Researcher: The target is an exonuclease, an enzyme that trims nucleic acids from their ends, and the design is a 67-residue minibinder.

Target sequence: MAKRLDLILVVDVEATCWEGNPPRGEENEIIEVGVCMLEVSSGQRRDRRSILVRPERSRVSPFCTALTTLTQADVDAGVSFREACAVLQGELKAQDRLWASYGDYDRRMFERQCQARGVPFPFGPGHLNVKTLFAVTHALPRELGMAEALERVGLPLKGTHHRGGDDAYNIAGLLAHLLLAARR

Starting binder: MKEEDLNPEIRKLYKQARKQNPKIEYIAPAKDGAYLVDKDKKLYELDSGYLKLASKELYDRFKPLFQ

Folding the sequences together gives this model.
């Protein structure tokens, strides 16, 4: 199903979030799409990027800002969700590539938000869950958070934790580690 | 915050955290789990069922919310 195997599109989303339940009438919405392209042959990470996305049905809470460093002003300057998906398709050819995330949350968020808003799903059907893959390839009894996984293999956590582009870059590093280990 | 008022999925995470630290008072769900605060204003991360203290970086970002 993935037509191109030279690059894997590594994705990390940030979303509006709250202490406790969402406020009445609000729901989690993608506010940042972090991407990093992973070159399969070399393990090199390139084209790290942050796409800020303007929420339509929620606001950035103080908890969300504390977690992500993103403010309401930052996300208000973002593109629409439809435009973000169009960038993934048009500029990154996301529908033709394998894509990856750390866990399944990012995939479920895109599926839900695309369905709810009538936006075409921007990715192809081939998805890699790096969180699960890391745990299984290391024979762990449980999945690890990204920071713990990086520490286990001696990779640094670069940039600002819980910013999409930086997280995507670090996740790509974990995936590269796994791919290179498999080639020995 | 009151456990009975939490949506079922958030309540499940809250219960998991409180089993490991009965002092947990507040939960903020996030993509891979949750962040939680105890009565002593310490910040925790719940990920894949395991509760641990959050990093200093995250604690420093959250600290103004506790004032």
């Amino acid at each position: 199903m993935a037509k191109r195997l030279d690059l894997i599109l590594v994705v990390d989303v940030e979303a509006t979030c709250w202490e406790g339940n969402p406020p009445r009438g609000e729901e989690n919405e993608i506010i940042e799409v972090g991407v990093c392209m992973l070159e399969v042959s070399s393990g090199q990470r390139r084209d790290r990027r942050s796409i800020l996305v303007r929420p339509e049905r929620s606001r950035v809470s103080p908890f969300c800002t504390a977690l992500t460093t993103l403010t309401q002003a930052d996300v208000d300057a973002g593109v629409s969700f439809r435009e973000a998906c169009a960038v993934l398709q048009g500029e990154l050819k996301a529908q033709d590539r394998l894509w990856a995330s750390y866990g399944d949350y990012d995939r479920r968020m895109f599926e839900r938000q695309c369905q709810a808003r009538g936006v075409p799903f921007p990715f192809g059907p081939g998805h890699l869950n790096v969180k699960t893959l890391f745990a299984v390839t290391h024979a762990l009894p449980r999945e690890l958070g990204m920071a713990e996984a990086l520490e286990r293999v001696g990779l640094p956590l670069k940039g600002t934790h819980h910013r999409g582009g930086d997280d995507a870059y670090n996740i790509a590093g974990l995936l590269a580690h796994l791919l290179l280990a498999a080639r020995r | 915050m009151k456990e009975e008022d939490l949506n079922p999925e958030i309540r499940k995470l809250y219960k998991q955290a409180r089993k490991q630290n009965p002092k947990i008072e507040y939960i903020a769900p996030a993509k891979d789990g949750a962040y939680l605060v105890d009565k002593d204003k310490k910040l925790y991360e719940l990920d894949s069922g395991y509760l641990k203290l959050a990093s200093k970086e995250l604690y420093d970002r959250f600290k103004p919310l506790f004032q």

Where does the binder sit?

Modeller: The site includes the target's D12 to E14 strand, its C17 to P22 loop and a helical patch around F63 and L67, along with Y105, D106, K131, R142 to E148, and H162. Every structure and binding outcome here is computed, not measured.

Researcher: The first round is P29I/R61N. Binder strand residue P29 grazes target C17, W18 and G20. R61, in the binder's second helix, hydrogen-bonds to the backbone of target A66, L67 and H161. Does the pair affect binding at all?

Modeller: Yes, it is predicted to weaken it. Both new residues make only faint contact, and the binder loses its salt bridge and hydrogen bond to target K131. Either substitution could be responsible. The start remains the template, our best design so far.

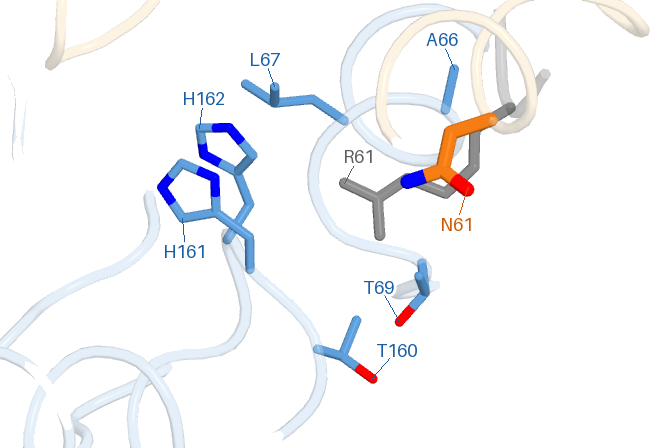
R61N near target A66, L67 and H161, with the old side chain gray, the new one orange and target residues blue. Here and below, any dashes link polar atoms that lie close in one sampled model; the description keeps to bonds found in a majority of the models.

Researcher: Suppose R61N alone replaces that backbone-bonding arginine. Would this be a poorer binder?

Modeller: Yes, a poorer one in the prediction. Of the three backbone bonds, N61 keeps only that to target A66, and binder L58 comes off target H162. Asparagine is probably too short to span those groups.

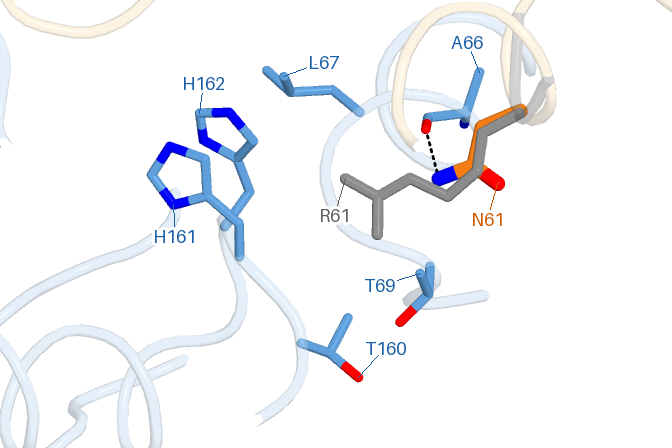
R61N beside target A66, L67, T69 and H161.

Researcher: Binder loop residue L6 brushes target G20 and N21, while L58, in the second helix, rests against target H162. What would you expect from L6I/L58K?

Modeller: Probably much weaker binding. No reliable bound arrangement emerges, so contacts cannot explain the loss or assign it to either substitution.

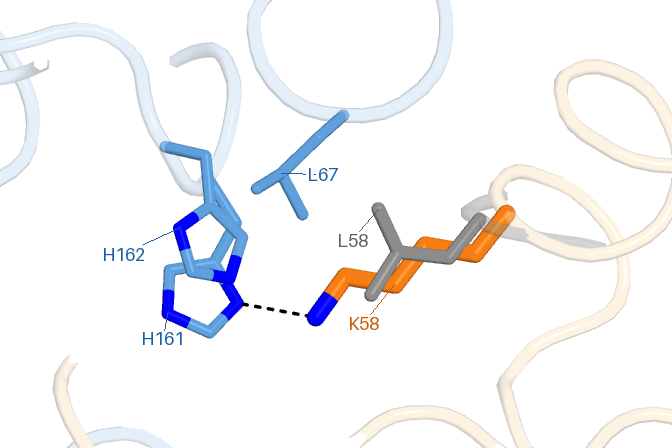
L58K with target L67, H161 and H162.

Researcher: I10, in the binder's first helix, just reaches target G20 and N21. Is the I10T variant stronger or weaker than the template?

Modeller: Stronger, as modelled, and it becomes the template. T10 only skims target G20. Elsewhere, binder K31 trades a salt bridge with target D106 for one with E14, and binder D32 meets target Y105. The threonine's own contacts do not explain the gain.

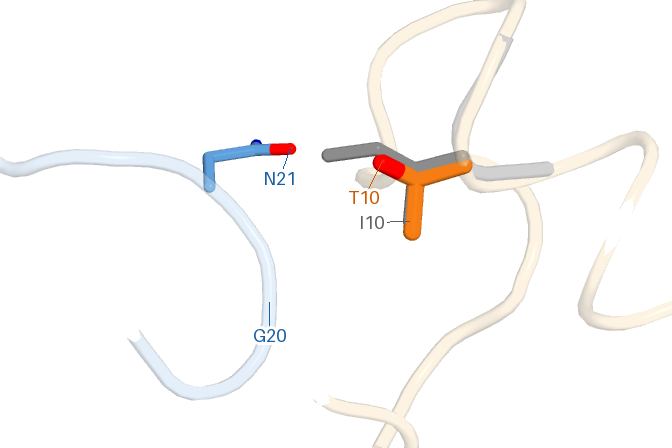
I10T near target G20 and N21.

Researcher: In the binder's first strand, A28 lies against target E19 and F63, and A30 lightly touches target F63 and L67. What does A28F/A30H do to affinity?

Modeller: It raises predicted affinity, and both are carried forward. F28 keeps the same partners, H30 meets target H162, and binder P29 settles on target G20. Binder K31 switches back to target D106. The rings plausibly fill space that alanines leave open, though neither can be credited separately.

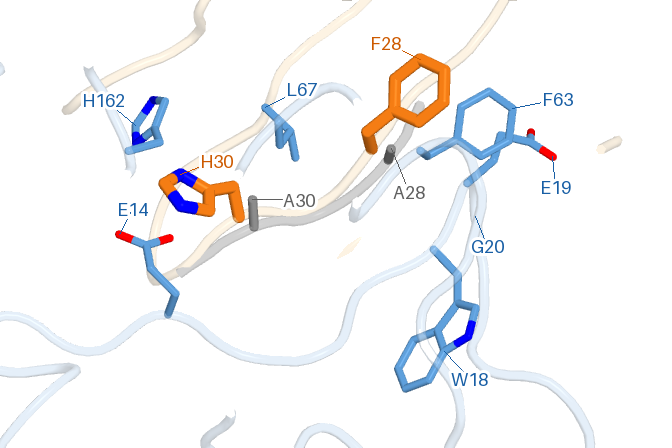
A28F/A30H among target E19, F63, L67 and H162.

Researcher: Binder loop residue N7 sits against target N21 with two hydrogen bonds, one through the backbone, and binder L58 contacts target H162. Does N7S/L58D change binding?

Modeller: Yes, computed binding weakens. S7 keeps only the backbone bond, D58 hardly reaches target H162, and binder H30 loses that histidine too. Reduced packing at either site could be the cause.

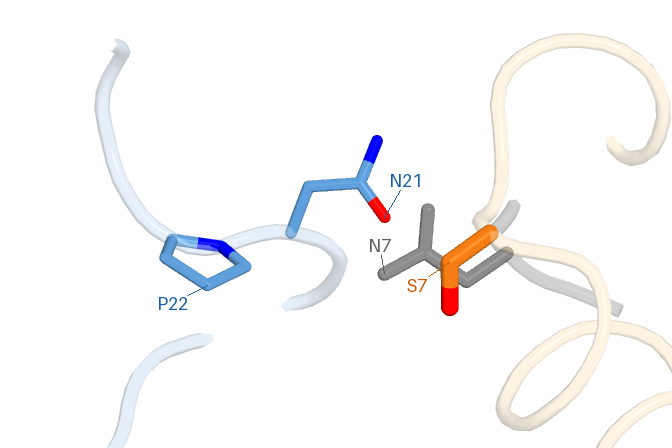
N7S beside target N21 and P22.

Researcher: Binder loop residue K31 forms salt bridges with target D12 and D106, bonds to the V13 backbone and leans on Y105. Binder K52, in the fourth strand, pairs with target E148. Would K31V/K52H make a poorer binder?

Modeller: Yes, a far poorer one by prediction. V31 merely grazes target N28 and Y105, H52 has a hydrogen bond in place of the salt bridge, and binder I27 loses its backbone bond to target G20. Short, nonpolar valine seems ill suited to that acidic pocket, but K52H may contribute.

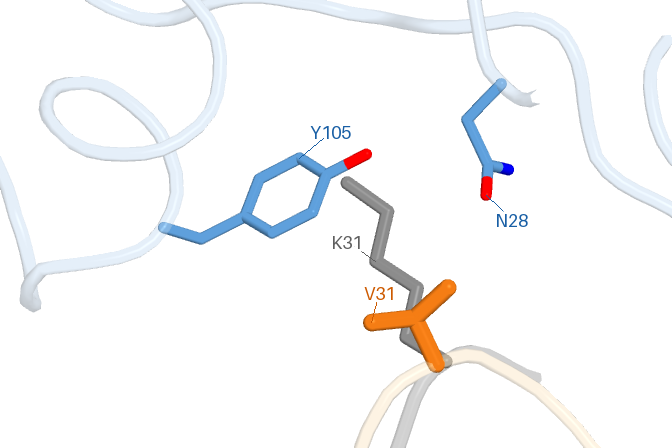
K31V near target N28 and Y105, with the old binder laid onto the new pose.

Researcher: Y50, in the binder's fourth strand, lies against target R142. What should Y50E do to binding strength?

Modeller: Probably nothing, so the template stays. E50 keeps the contact and adds a salt bridge to R142, but it sits near target E148. Attraction and repulsion may cancel.

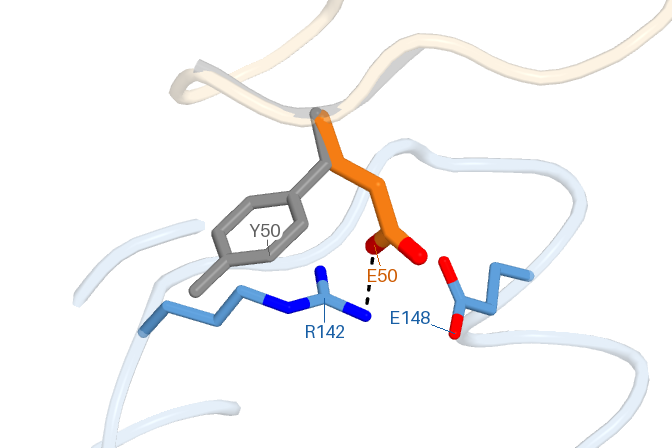
Y50E with target R142 and E148.

Researcher: Binder P29 now rests on target G20, and binder L58 on target H162. Is P29N/L58I a stronger binder or a weaker one?

Modeller: A much weaker one, as predicted. The binder shifts, leaving N29 faintly touching target F63 and L67, and I58 against target A147. Binder I27 again loses its bond to target G20. Proline's rigidity or leucine's shape may help hold the original pose.

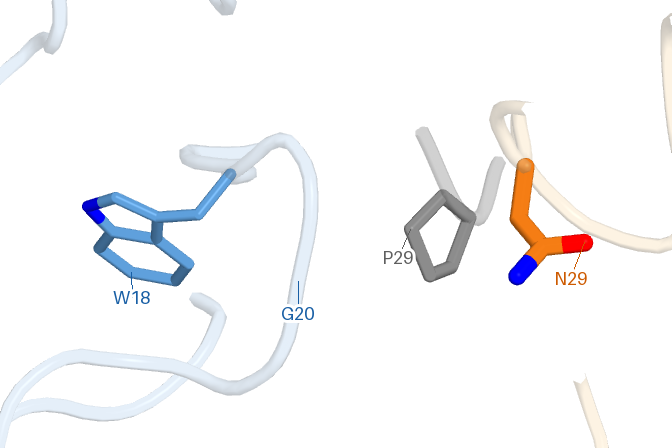
P29N near target W18 and G20.

Researcher: F62, in the binder's second helix, presses on target A66 and L67. What does F62V do to affinity?

Modeller: It leaves predicted affinity about the same and is not kept. V62 makes little contact, while binder Y35 gains packing against target F63, which may compensate.

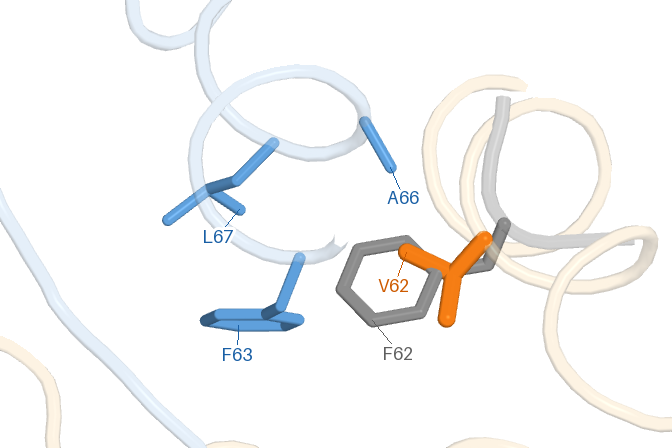
F62V facing target F63, A66 and L67.

Researcher: Binder K31 bridges target D12 and D106, and L65, in the binder's second helix, covers target P62, F63 and A66. Does K31H/L65V do anything to binding?

Modeller: Not really, it is computed to be neutral, and the template stands. H31 lacks the salt bridges but keeps the bond to target V13 and the packing on Y105. V65 retains target F63. Those remaining contacts may matter more than the charge at position 31.

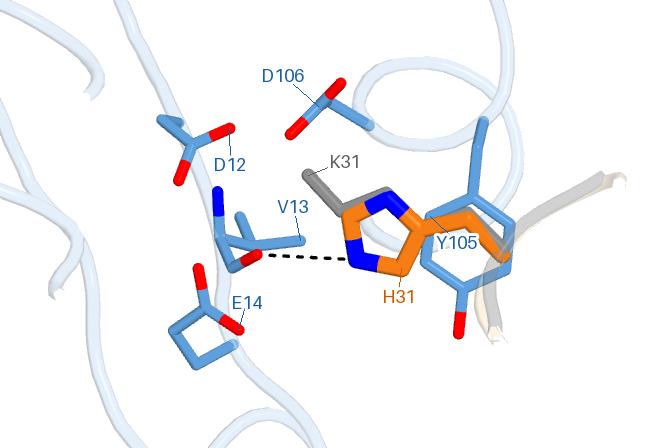
K31H among target D12, V13, Y105 and D106.

Researcher: Binder T10 skims target G20, and binder F28 contacts target E19 and F63. Suppose T10Y/F28M is present. Is binding poorer?

Modeller: No, it is expected to be about as good, and neither is kept. Y10 lies against target G20 and N21, and M28 keeps both partners, though binder N7 loses a hydrogen bond. Methionine may fill the space much as the ring does.

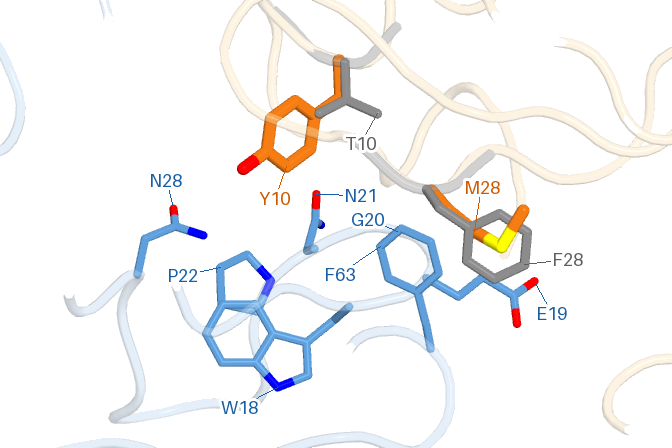
T10Y/F28M near target E19, G20, N21 and F63.

Researcher: T10I/Y26R restores isoleucine near target G20 and replaces a tyrosine in the binder's first strand that rests on target E19. What would you expect?

Modeller: Probably stronger binding, and this becomes the template. R26 forms a salt bridge with target E19, while I10 only brushes the target loop. The charge pairing is a plausible reason, although Y26R is not tested alone.

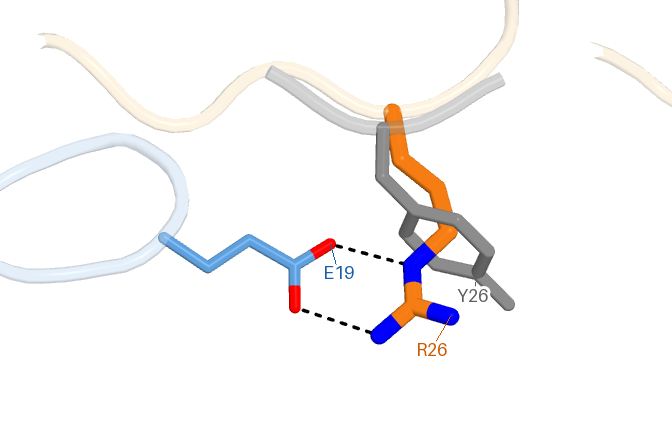
Y26R beside target E19.

Researcher: D47, in the binder's third strand, has a salt bridge to target K131. Is D47E stronger or weaker?

Modeller: Neither; modelled binding is equivalent, so D47 stays. E47 keeps the bridge and reaches target G145, while binder S48 moves its hydrogen bond from target K131 to the E143 backbone. Either acid seems to serve.

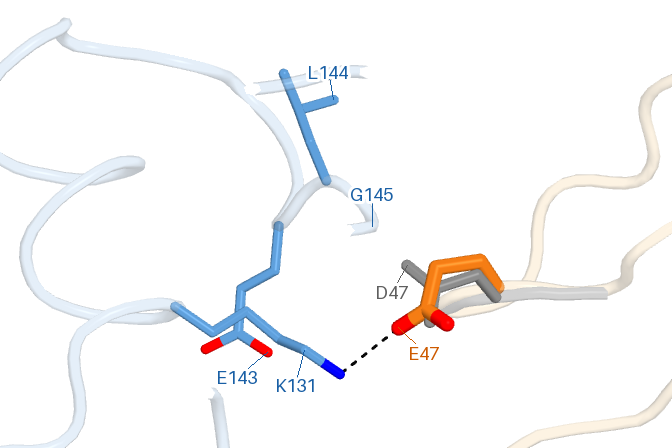
D47E with target K131, E143 and G145.

Researcher: Binder loop residue D5 makes a backbone hydrogen bond to target N21. What does D5Q do to affinity?

Modeller: It leaves computed affinity alone, and the template is unchanged. Q5 keeps the bond, presumably because a backbone contact depends little on the side chain.

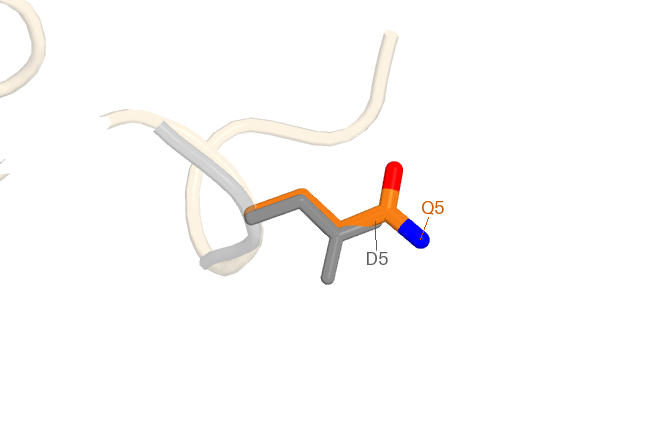
D5Q, with no target residue close enough to be drawn.

Researcher: Binder K31 still engages target D12, V13, Y105 and D106. Does K31R affect binding?

Modeller: Not really, the prediction is neutral, so lysine stays. R31 keeps those contacts and adds a bond to the backbone of target Y102, while binder H30 loses its packing on target H162. Lysine may already supply what the pocket needs.

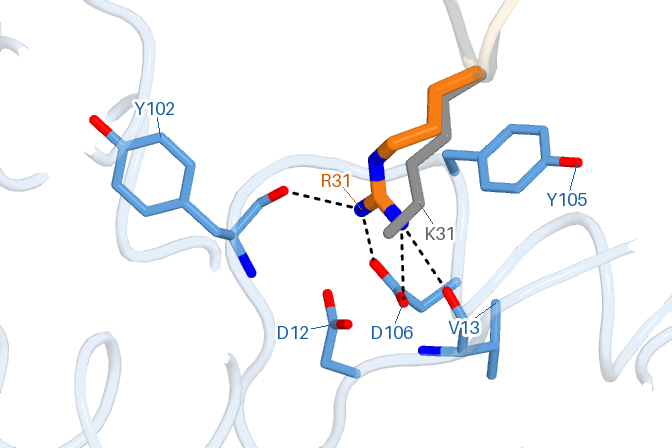
K31R among target D12, V13, Y102, Y105 and D106.

Researcher: Which design is best overall?

Modeller: The one carrying Y26R/A28F/A30H, with position 10 back at isoleucine. It is predicted to bind far better than the start, with a confidently modelled interface.

Final binder: MKEEDLNPEIRKLYKQARKQNPKIERIFPHKDGAYLVDKDKKLYELDSGYLKLASKELYDRFKPLFQ

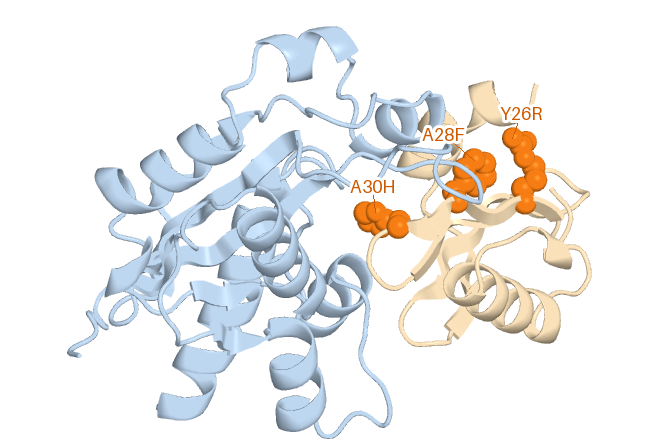
The final complex, with the target pale blue, the binder pale orange and side chains that differ from the start as orange spheres.

Researcher: What does this target want from a binder?

Modeller: The predictions favor a first strand with arginine at 26 facing target E19, a backbone bond from 27 to target G20, a bulky nonpolar residue at 28 and histidine at 30, though these side chains are only tested in pairs of substitutions. Binder position 31 suits a hydrogen-bond donor that reaches target V13 and lies against Y105. Position 61 favors arginine's reach to the target backbone, and either acid at 47 pairs with target K131. Binder positions 5, 50 and 62 tolerate the changes tried.

The predictions argue against asparagine at 61. With less certainty, since the evidence comes from paired substitutions, they also disfavor valine at 31 and replacing the binder's P29 or L58.